The surface this binder covers is a helical stretch near the N-terminus of a helix-turn-helix domain-containing protein from Sphingobacterium. Leucines and isoleucines run along it, interspersed with polar and charged side chains, and an 88-residue minibinder lays its first and third helices against them.

Target sequence: MSHLEEIVLLLREINEKLSATAHHILSVSDRKDVGPVDQLMTRMAVVSRLGISERTYNRWVKSGILRPICLGNKHYYREADLHDAIQRSIAKGLL

Starting binder: PSFFARVRSLGRQASTFSSALAGGRRPSERFVRDFQRAVRENEAYARRQLARARREGNVYKREAYAFIAAQLRSIRGYVDRAAARLAQ

Structure prediction before any mutation:
């Protein structure tokens, strides 16, 4: 056997590790260097990205998993805030 | 060193890079350059092997090296973006 299958598995593990690390770094820099309005995601964008129902979205806002910026009756998110919510959901087993 | 050995070495570099960043530490510029170079060299190797497998009609190797090259391209993208941010 030429180890090709083992190489595939190793590279997948490397990719997953680096993706998680790079996402964290990029999110911190984006929050620090960019104004809030230019980076804001709408409620619908978050629902679509997470693949959750609007009912689940509302439940997660009420429970504190999702922490929107409220401008009037509209919900907005910075990319870093959404990343943090995803990590909290994974830690709690909700995703 | 064999391709398997080079990928294992790349994995150790990735773990060092990831651990340093998770701990709030900045990897040395030399380490980052060496890591980026290793990723690019392994990607180039995989692309050469893909081309060879295509010429030889080896379907198993063609599929394996195509996947490997794609994974290394993705790794290169992550490392390059992270390194650019660290240089700021």

All structures and changes in binding here come from computation, not experiment. Each mutant is compared with the reference, the best design so far, and every substitution is in the binder.

## Arginine to lysine at 85

What does p.Arg85Lys do in helix 3? It is predicted to be harmless. Arginine hydrogen-bonds to the target's Ser29 and Ile25 backbone. Lysine loses both bonds but still rests against target Ile25 and Leu26, suggesting that the bonds add little. The reference keeps Arg85.

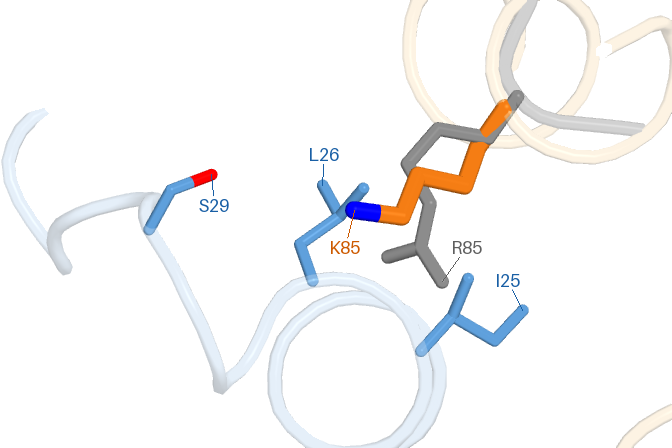
The p.Arg85Lys site, with the old side chain in gray, the new in orange, and target Ile25, Leu26 and Ser29 in blue. The close-ups each come from a single predicted structure, whose polar contacts are dashed; the text follows the consensus of the predictions, so the two can differ.

## Glutamine to methionine at 71

How does p.Gln71Met fare, midway along helix 3? It ties in silico and is set aside. Glutamine's hydrogen bonds to target Asn15 give way to packing against target Leu11, Arg12 and Ile86. The binder shifts, bringing both its Glu63 and its Arg62 near target Arg59, so gains and losses may cancel.

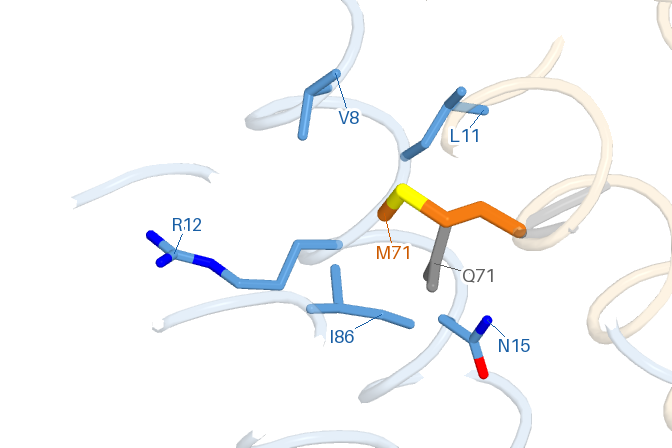
Substitution p.Gln71Met among target Val8, Leu11, Arg12, Asn15 and Ile86.

## Glutamine to leucine at 71

And p.Gln71Leu? This mutant outperforms the reference in silico and replaces it. Leucine also gives up the bonds to target Asn15, and settles against target Leu11. As the binder moves, its Tyr60, Glu63 and Phe67 pick up target Ser2, Arg59 and Ile86, respectively. Methionine brings similar side effects without a gain, so leucine's branched shape may be what counts.

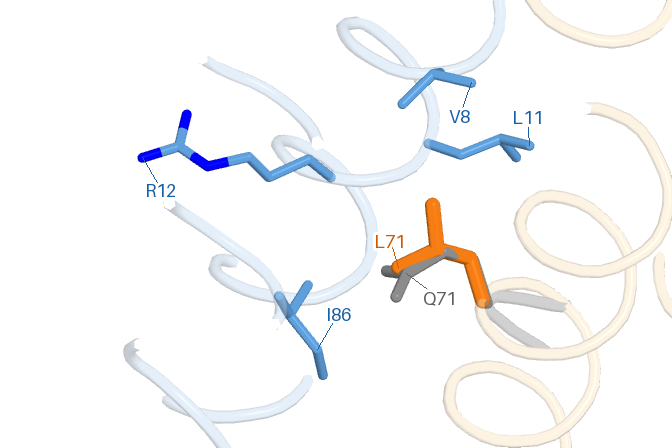
Substitution p.Gln71Leu with target Val8, Leu11, Arg12 and Ile86.

## Arginine to lysine at 54

Does p.Arg54Lys matter in helix 2? The prediction is that it is harmless. Neither side chain makes lasting contact with the target, and Arg54 stays.

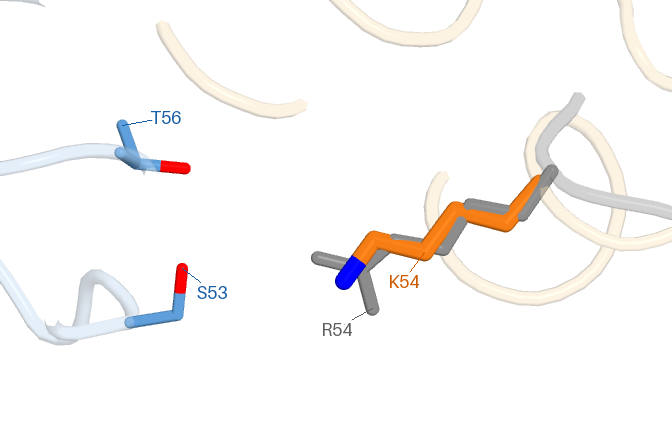
Substitution p.Arg54Lys, shown with target Ser53 and Thr56.

## Serine to leucine at 18

What comes of p.Ser18Leu in helix 1? It draws level in silico, leaving the reference unchanged. Serine touches target Lys17 and hydrogen-bonds to target Thr21, whereas leucine packs against both and against target Leu18. Binder Ser15 also loses its bond to target Lys17, so the added packing may only repay what is lost.

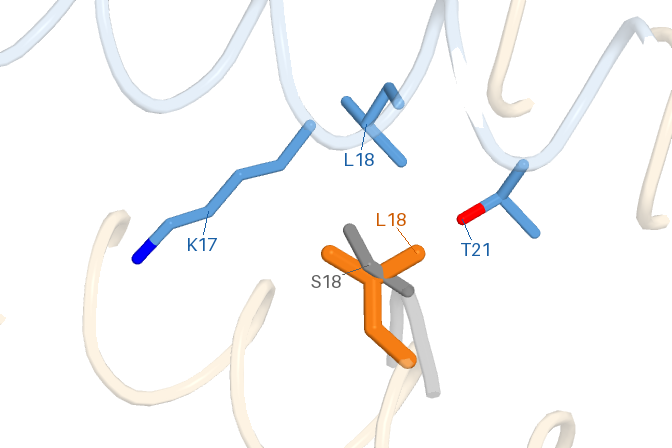
Substitution p.Ser18Leu beside target Lys17, Leu18 and Thr21.

## Phenylalanine to glutamate at 67

What happens when p.Phe67Glu puts a charge on helix 3? It is predicted to be helpful and is carried forward. Phenylalanine lies against target Val8, Ile86, Ser89 and Ile90. Glutamate keeps only Val8 of these, but forms a salt bridge with target Arg12. The binder repositions, and its Glu63 parts from target Arg59. A polar partner for Arg12 seems worth more than the ring's packing.

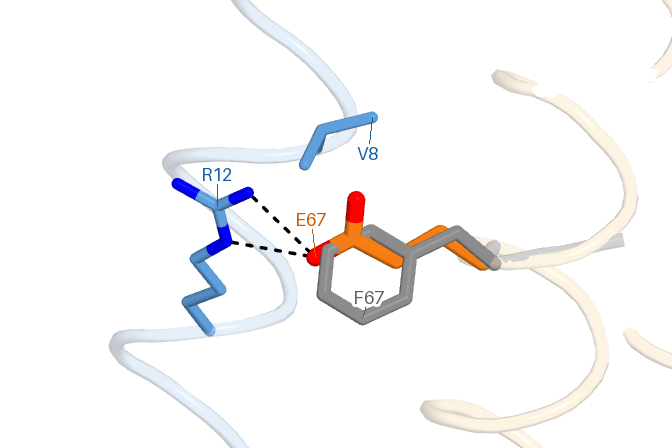
Substitution p.Phe67Glu next to target Val8 and Arg12.

## Glutamate to glutamine at 67

What if p.Glu67Gln removes that charge? The change is predicted to be harmless. Glutamine still touches target Val8 and replaces the salt bridge to target Arg12 with a hydrogen bond, which suggests that a neutral polar partner is enough. Glu67 remains in the reference.

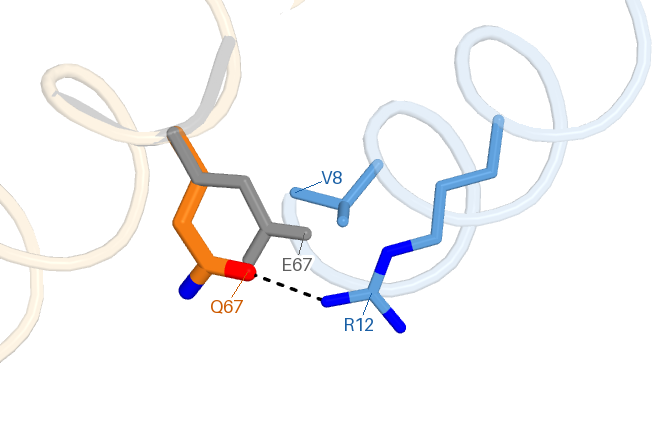
Substitution p.Glu67Gln with target Val8 and Arg12.

## Leucine to tyrosine at 10

How does helix 1 take p.Leu10Tyr? The mutant underperforms badly in silico and is dropped. Either side chain only grazes target Leu11 and Ile14, but with tyrosine the binder shifts, and its Phe4, Ala14 and Ser15 lose hold of target Leu10, Leu18 and Lys17, respectively. The larger ring may keep the helix from seating properly.

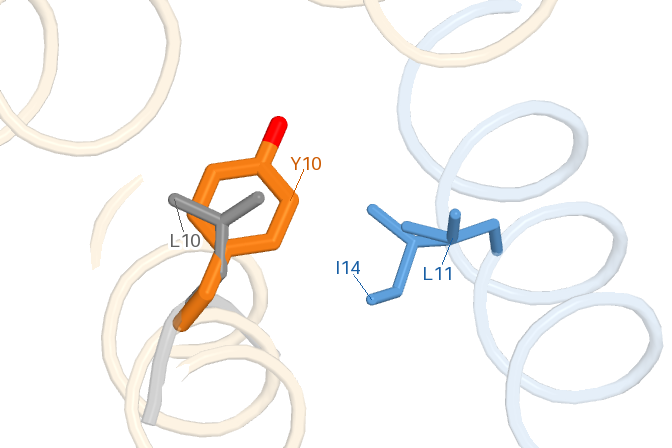
Substitution p.Leu10Tyr near target Leu11 and Ile14.

## Lysine to arginine at 61

Does p.Lys61Arg make a difference early in helix 3? It is predicted to be harmless, and Lys61 stays. Both side chains are positive, and both merely brush target Leu4.

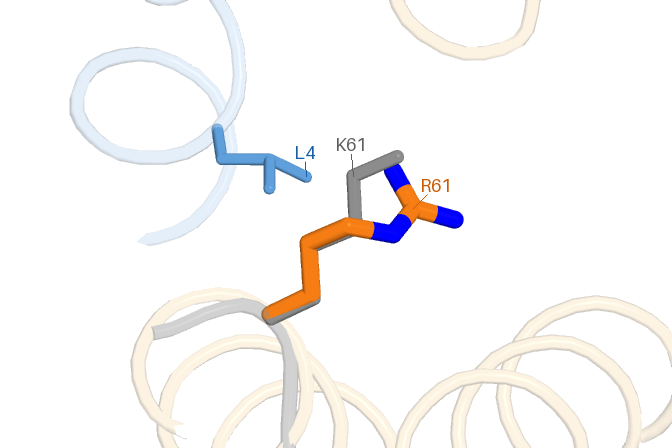
Substitution p.Lys61Arg near target Leu4.

## Phenylalanine to valine at 17

What follows when p.Phe17Val shrinks a helix 1 side chain? The mutant matches the reference in silico and is not adopted. Phenylalanine reaches target Leu18, while valine makes no stable contact. Other binder residues, including Ile75, may cover that leucine well enough.

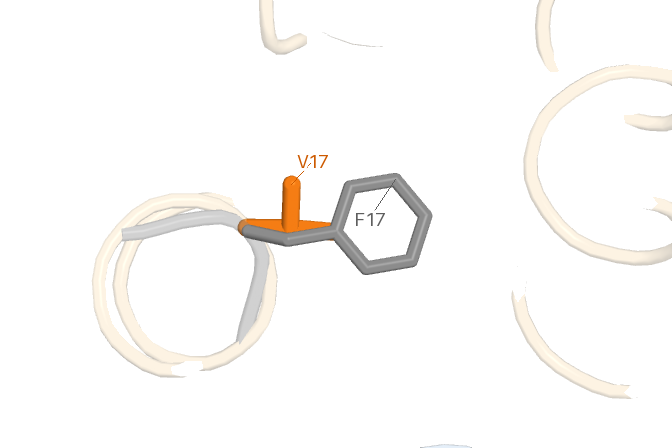
Substitution p.Phe17Val, with no target residue close enough to draw.

## Tyrosine to valine at 78

How about p.Tyr78Val on helix 3? This is predicted to be harmless. Tyrosine spans target Leu18, Ser19 and Ala22 and hydrogen-bonds to that serine. Valine, in a shifted binder, retains only the Leu18 contact, so the ring's extra reach appears dispensable. The reference keeps Tyr78.

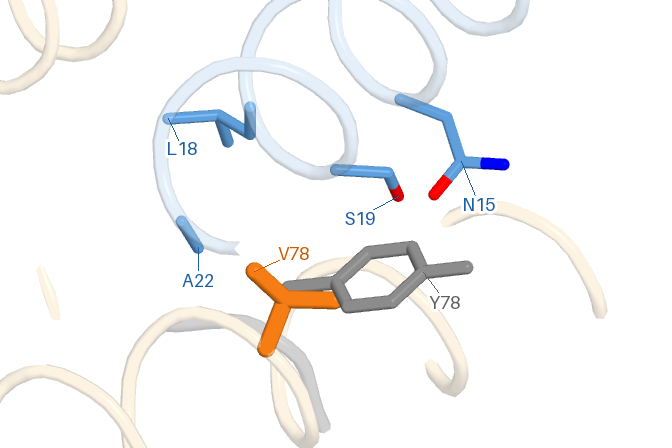
Substitution p.Tyr78Val with target Asn15, Leu18, Ser19 and Ala22.

## Tyrosine to phenylalanine at 60

What is the effect of removing a hydroxyl with p.Tyr60Phe? The computed result is a tie, so Tyr60 stays. Tyrosine only skims target Met1, Leu4 and Glu5 from helix 3, and phenylalanine has no consistent contact. There is probably little to lose here.

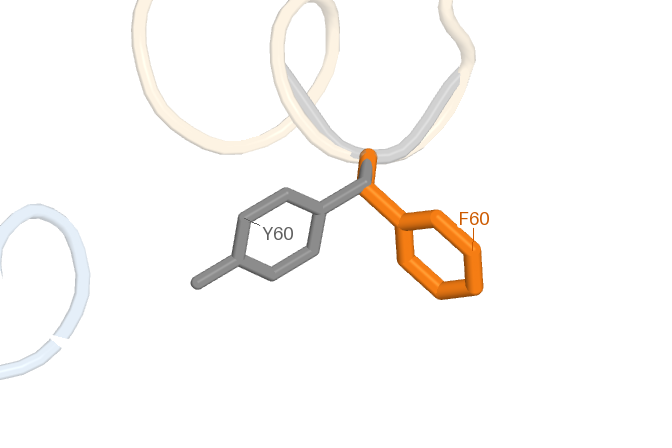
Substitution p.Tyr60Phe, with no target residue near enough to show.

## Tyrosine to arginine at 78

Where does p.Tyr78Arg land? It is level with the reference in silico and is not kept. The binder shifts, and arginine still lies along target Leu18 and Ser19, but hydrogen-bonds to target Asn15 instead of the serine. Tyrosine, valine and arginine all touch target Leu18, which may be all this position needs.

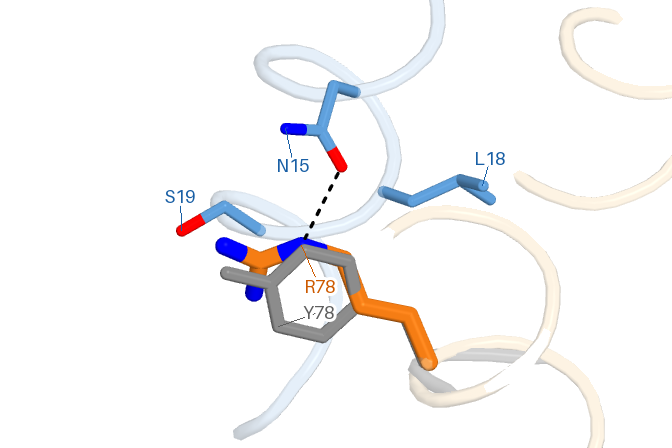
Substitution p.Tyr78Arg beside target Asn15, Leu18 and Ser19.

## Leucine to methionine at 71

With binder Glu67 in place, what does p.Leu71Met do? It is predicted to be very harmful, and Leu71 stays. Both side chains meet target Leu11 and Arg12, but methionine trades target Asn15 for Val8 as the binder moves. The contacts alone do not explain so large a drop. As before, compact leucine seems to fit better than flexible methionine.

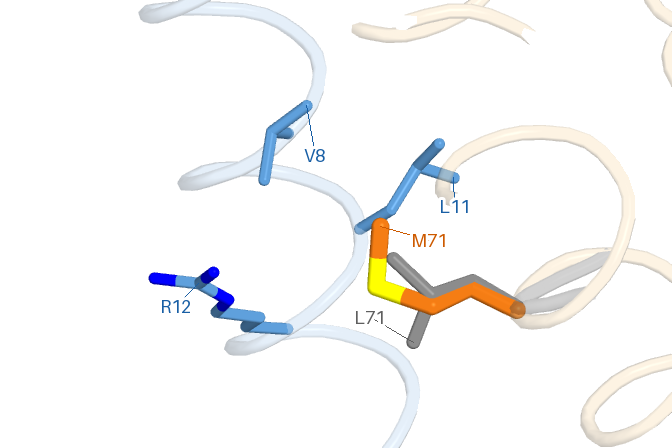
Substitution p.Leu71Met among target Val8, Leu11 and Arg12.

## Isoleucine to tryptophan at 75

How does p.Ile75Trp play out on helix 3? It underperforms by a wide margin in silico and is discarded. Tryptophan keeps isoleucine's contacts with target Ile14, Asn15 and Leu18, adding target Leu11 and a hydrogen bond to that asparagine. However, binder Phe4 loses target Glu6 and Leu10, and binder Ser15 loses target Lys17. The bulky ring plausibly gains its contacts at the expense of helix 1.

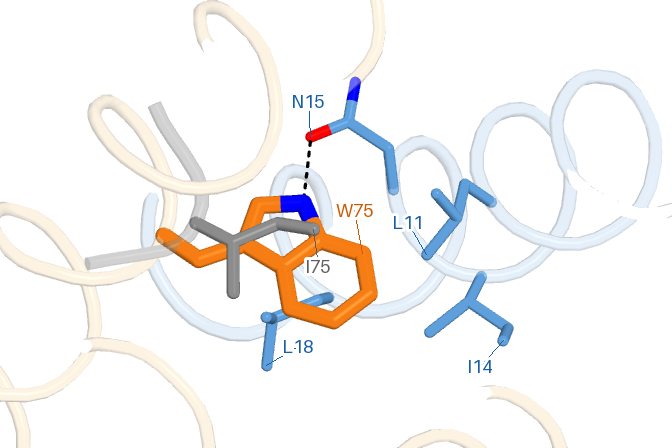
Substitution p.Ile75Trp with target Leu11, Ile14, Asn15 and Leu18.

## Alanine to leucine at 82

What does p.Ala82Leu do farther along helix 3? It is predicted to be helpful, and the mutant becomes the reference. Alanine has no stable contact, whereas leucine reaches target Thr21, Ala22, Ile25 and Leu26. Covering this largely nonpolar patch probably outweighs the contact lost between binder Ala14 and target Leu18.

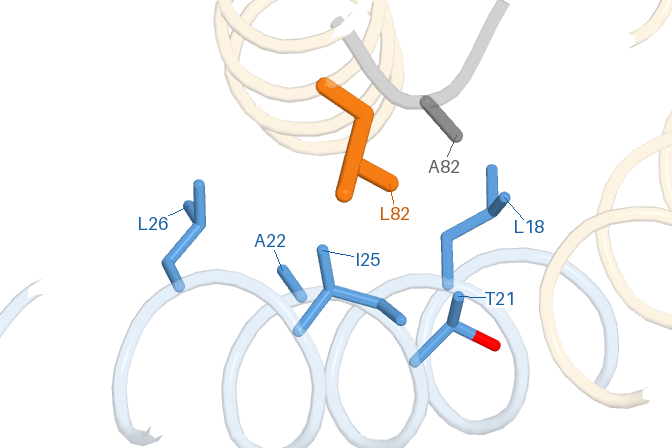
Substitution p.Ala82Leu with target Leu18, Thr21, Ala22, Ile25 and Leu26.

## Phenylalanine to leucine at 4

Does p.Phe4Leu change anything at the start of helix 1? It is predicted to be harmless, and Phe4 is retained. Leucine holds on to target His3, Glu6 and Ile7 but misses target Leu10. A new salt bridge between binder Arg8 and target Glu6 may compensate.

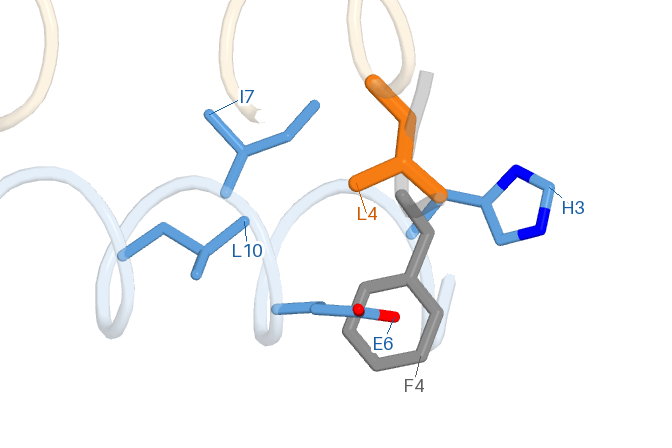
Substitution p.Phe4Leu beside target His3, Glu6, Ile7 and Leu10.

## What this target wants

The best design carries p.Phe67Glu + p.Gln71Leu + p.Ala82Leu. It far outperforms the starting binder in silico, and its interface is predicted with confidence.

Its sequence: PSFFARVRSLGRQASTFSSALAGGRRPSERFVRDFQRAVRENEAYARRQLARARREGNVYKREAYAEIAALLRSIRGYVDRLAARLAQ

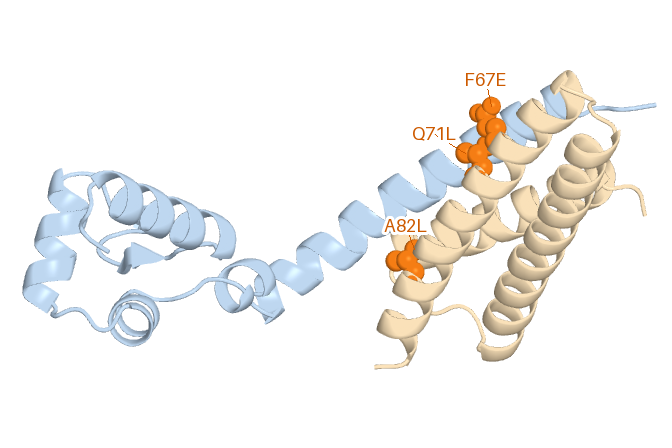
The whole complex, with the target in pale blue, the binder in pale orange and the side chains that differ from the start as orange spheres.

The predictions favor a binder that covers the target's hydrophobic stripe with nonpolar side chains. Binder Phe3, Phe4, Val7, Ile68, Leu71, Leu72 and Ile75 together cover target Ile7, Leu10, Leu11, Ile14 and Leu18. Alongside them, binder Ser15, Ser18 and Ser74 hydrogen-bond to target Lys17, Thr21 and Asn15.

The clearest computed preferences lie on binder helix 3: leucine at 71 against target Leu11, leucine at 82 on the patch around target Ile25, and glutamate or glutamine at 67 facing target Arg12. Binder positions 4, 17, 18, 54, 60, 61, 78 and 85 tolerate the substitutions tried without gaining from them.

The predictions argue against methionine in place of binder Leu71, tyrosine at binder position 10 and tryptophan at 75. Extra bulk appears to pay where a small residue leaves nonpolar target surface open, and to cost where it loosens the contacts of helix 1.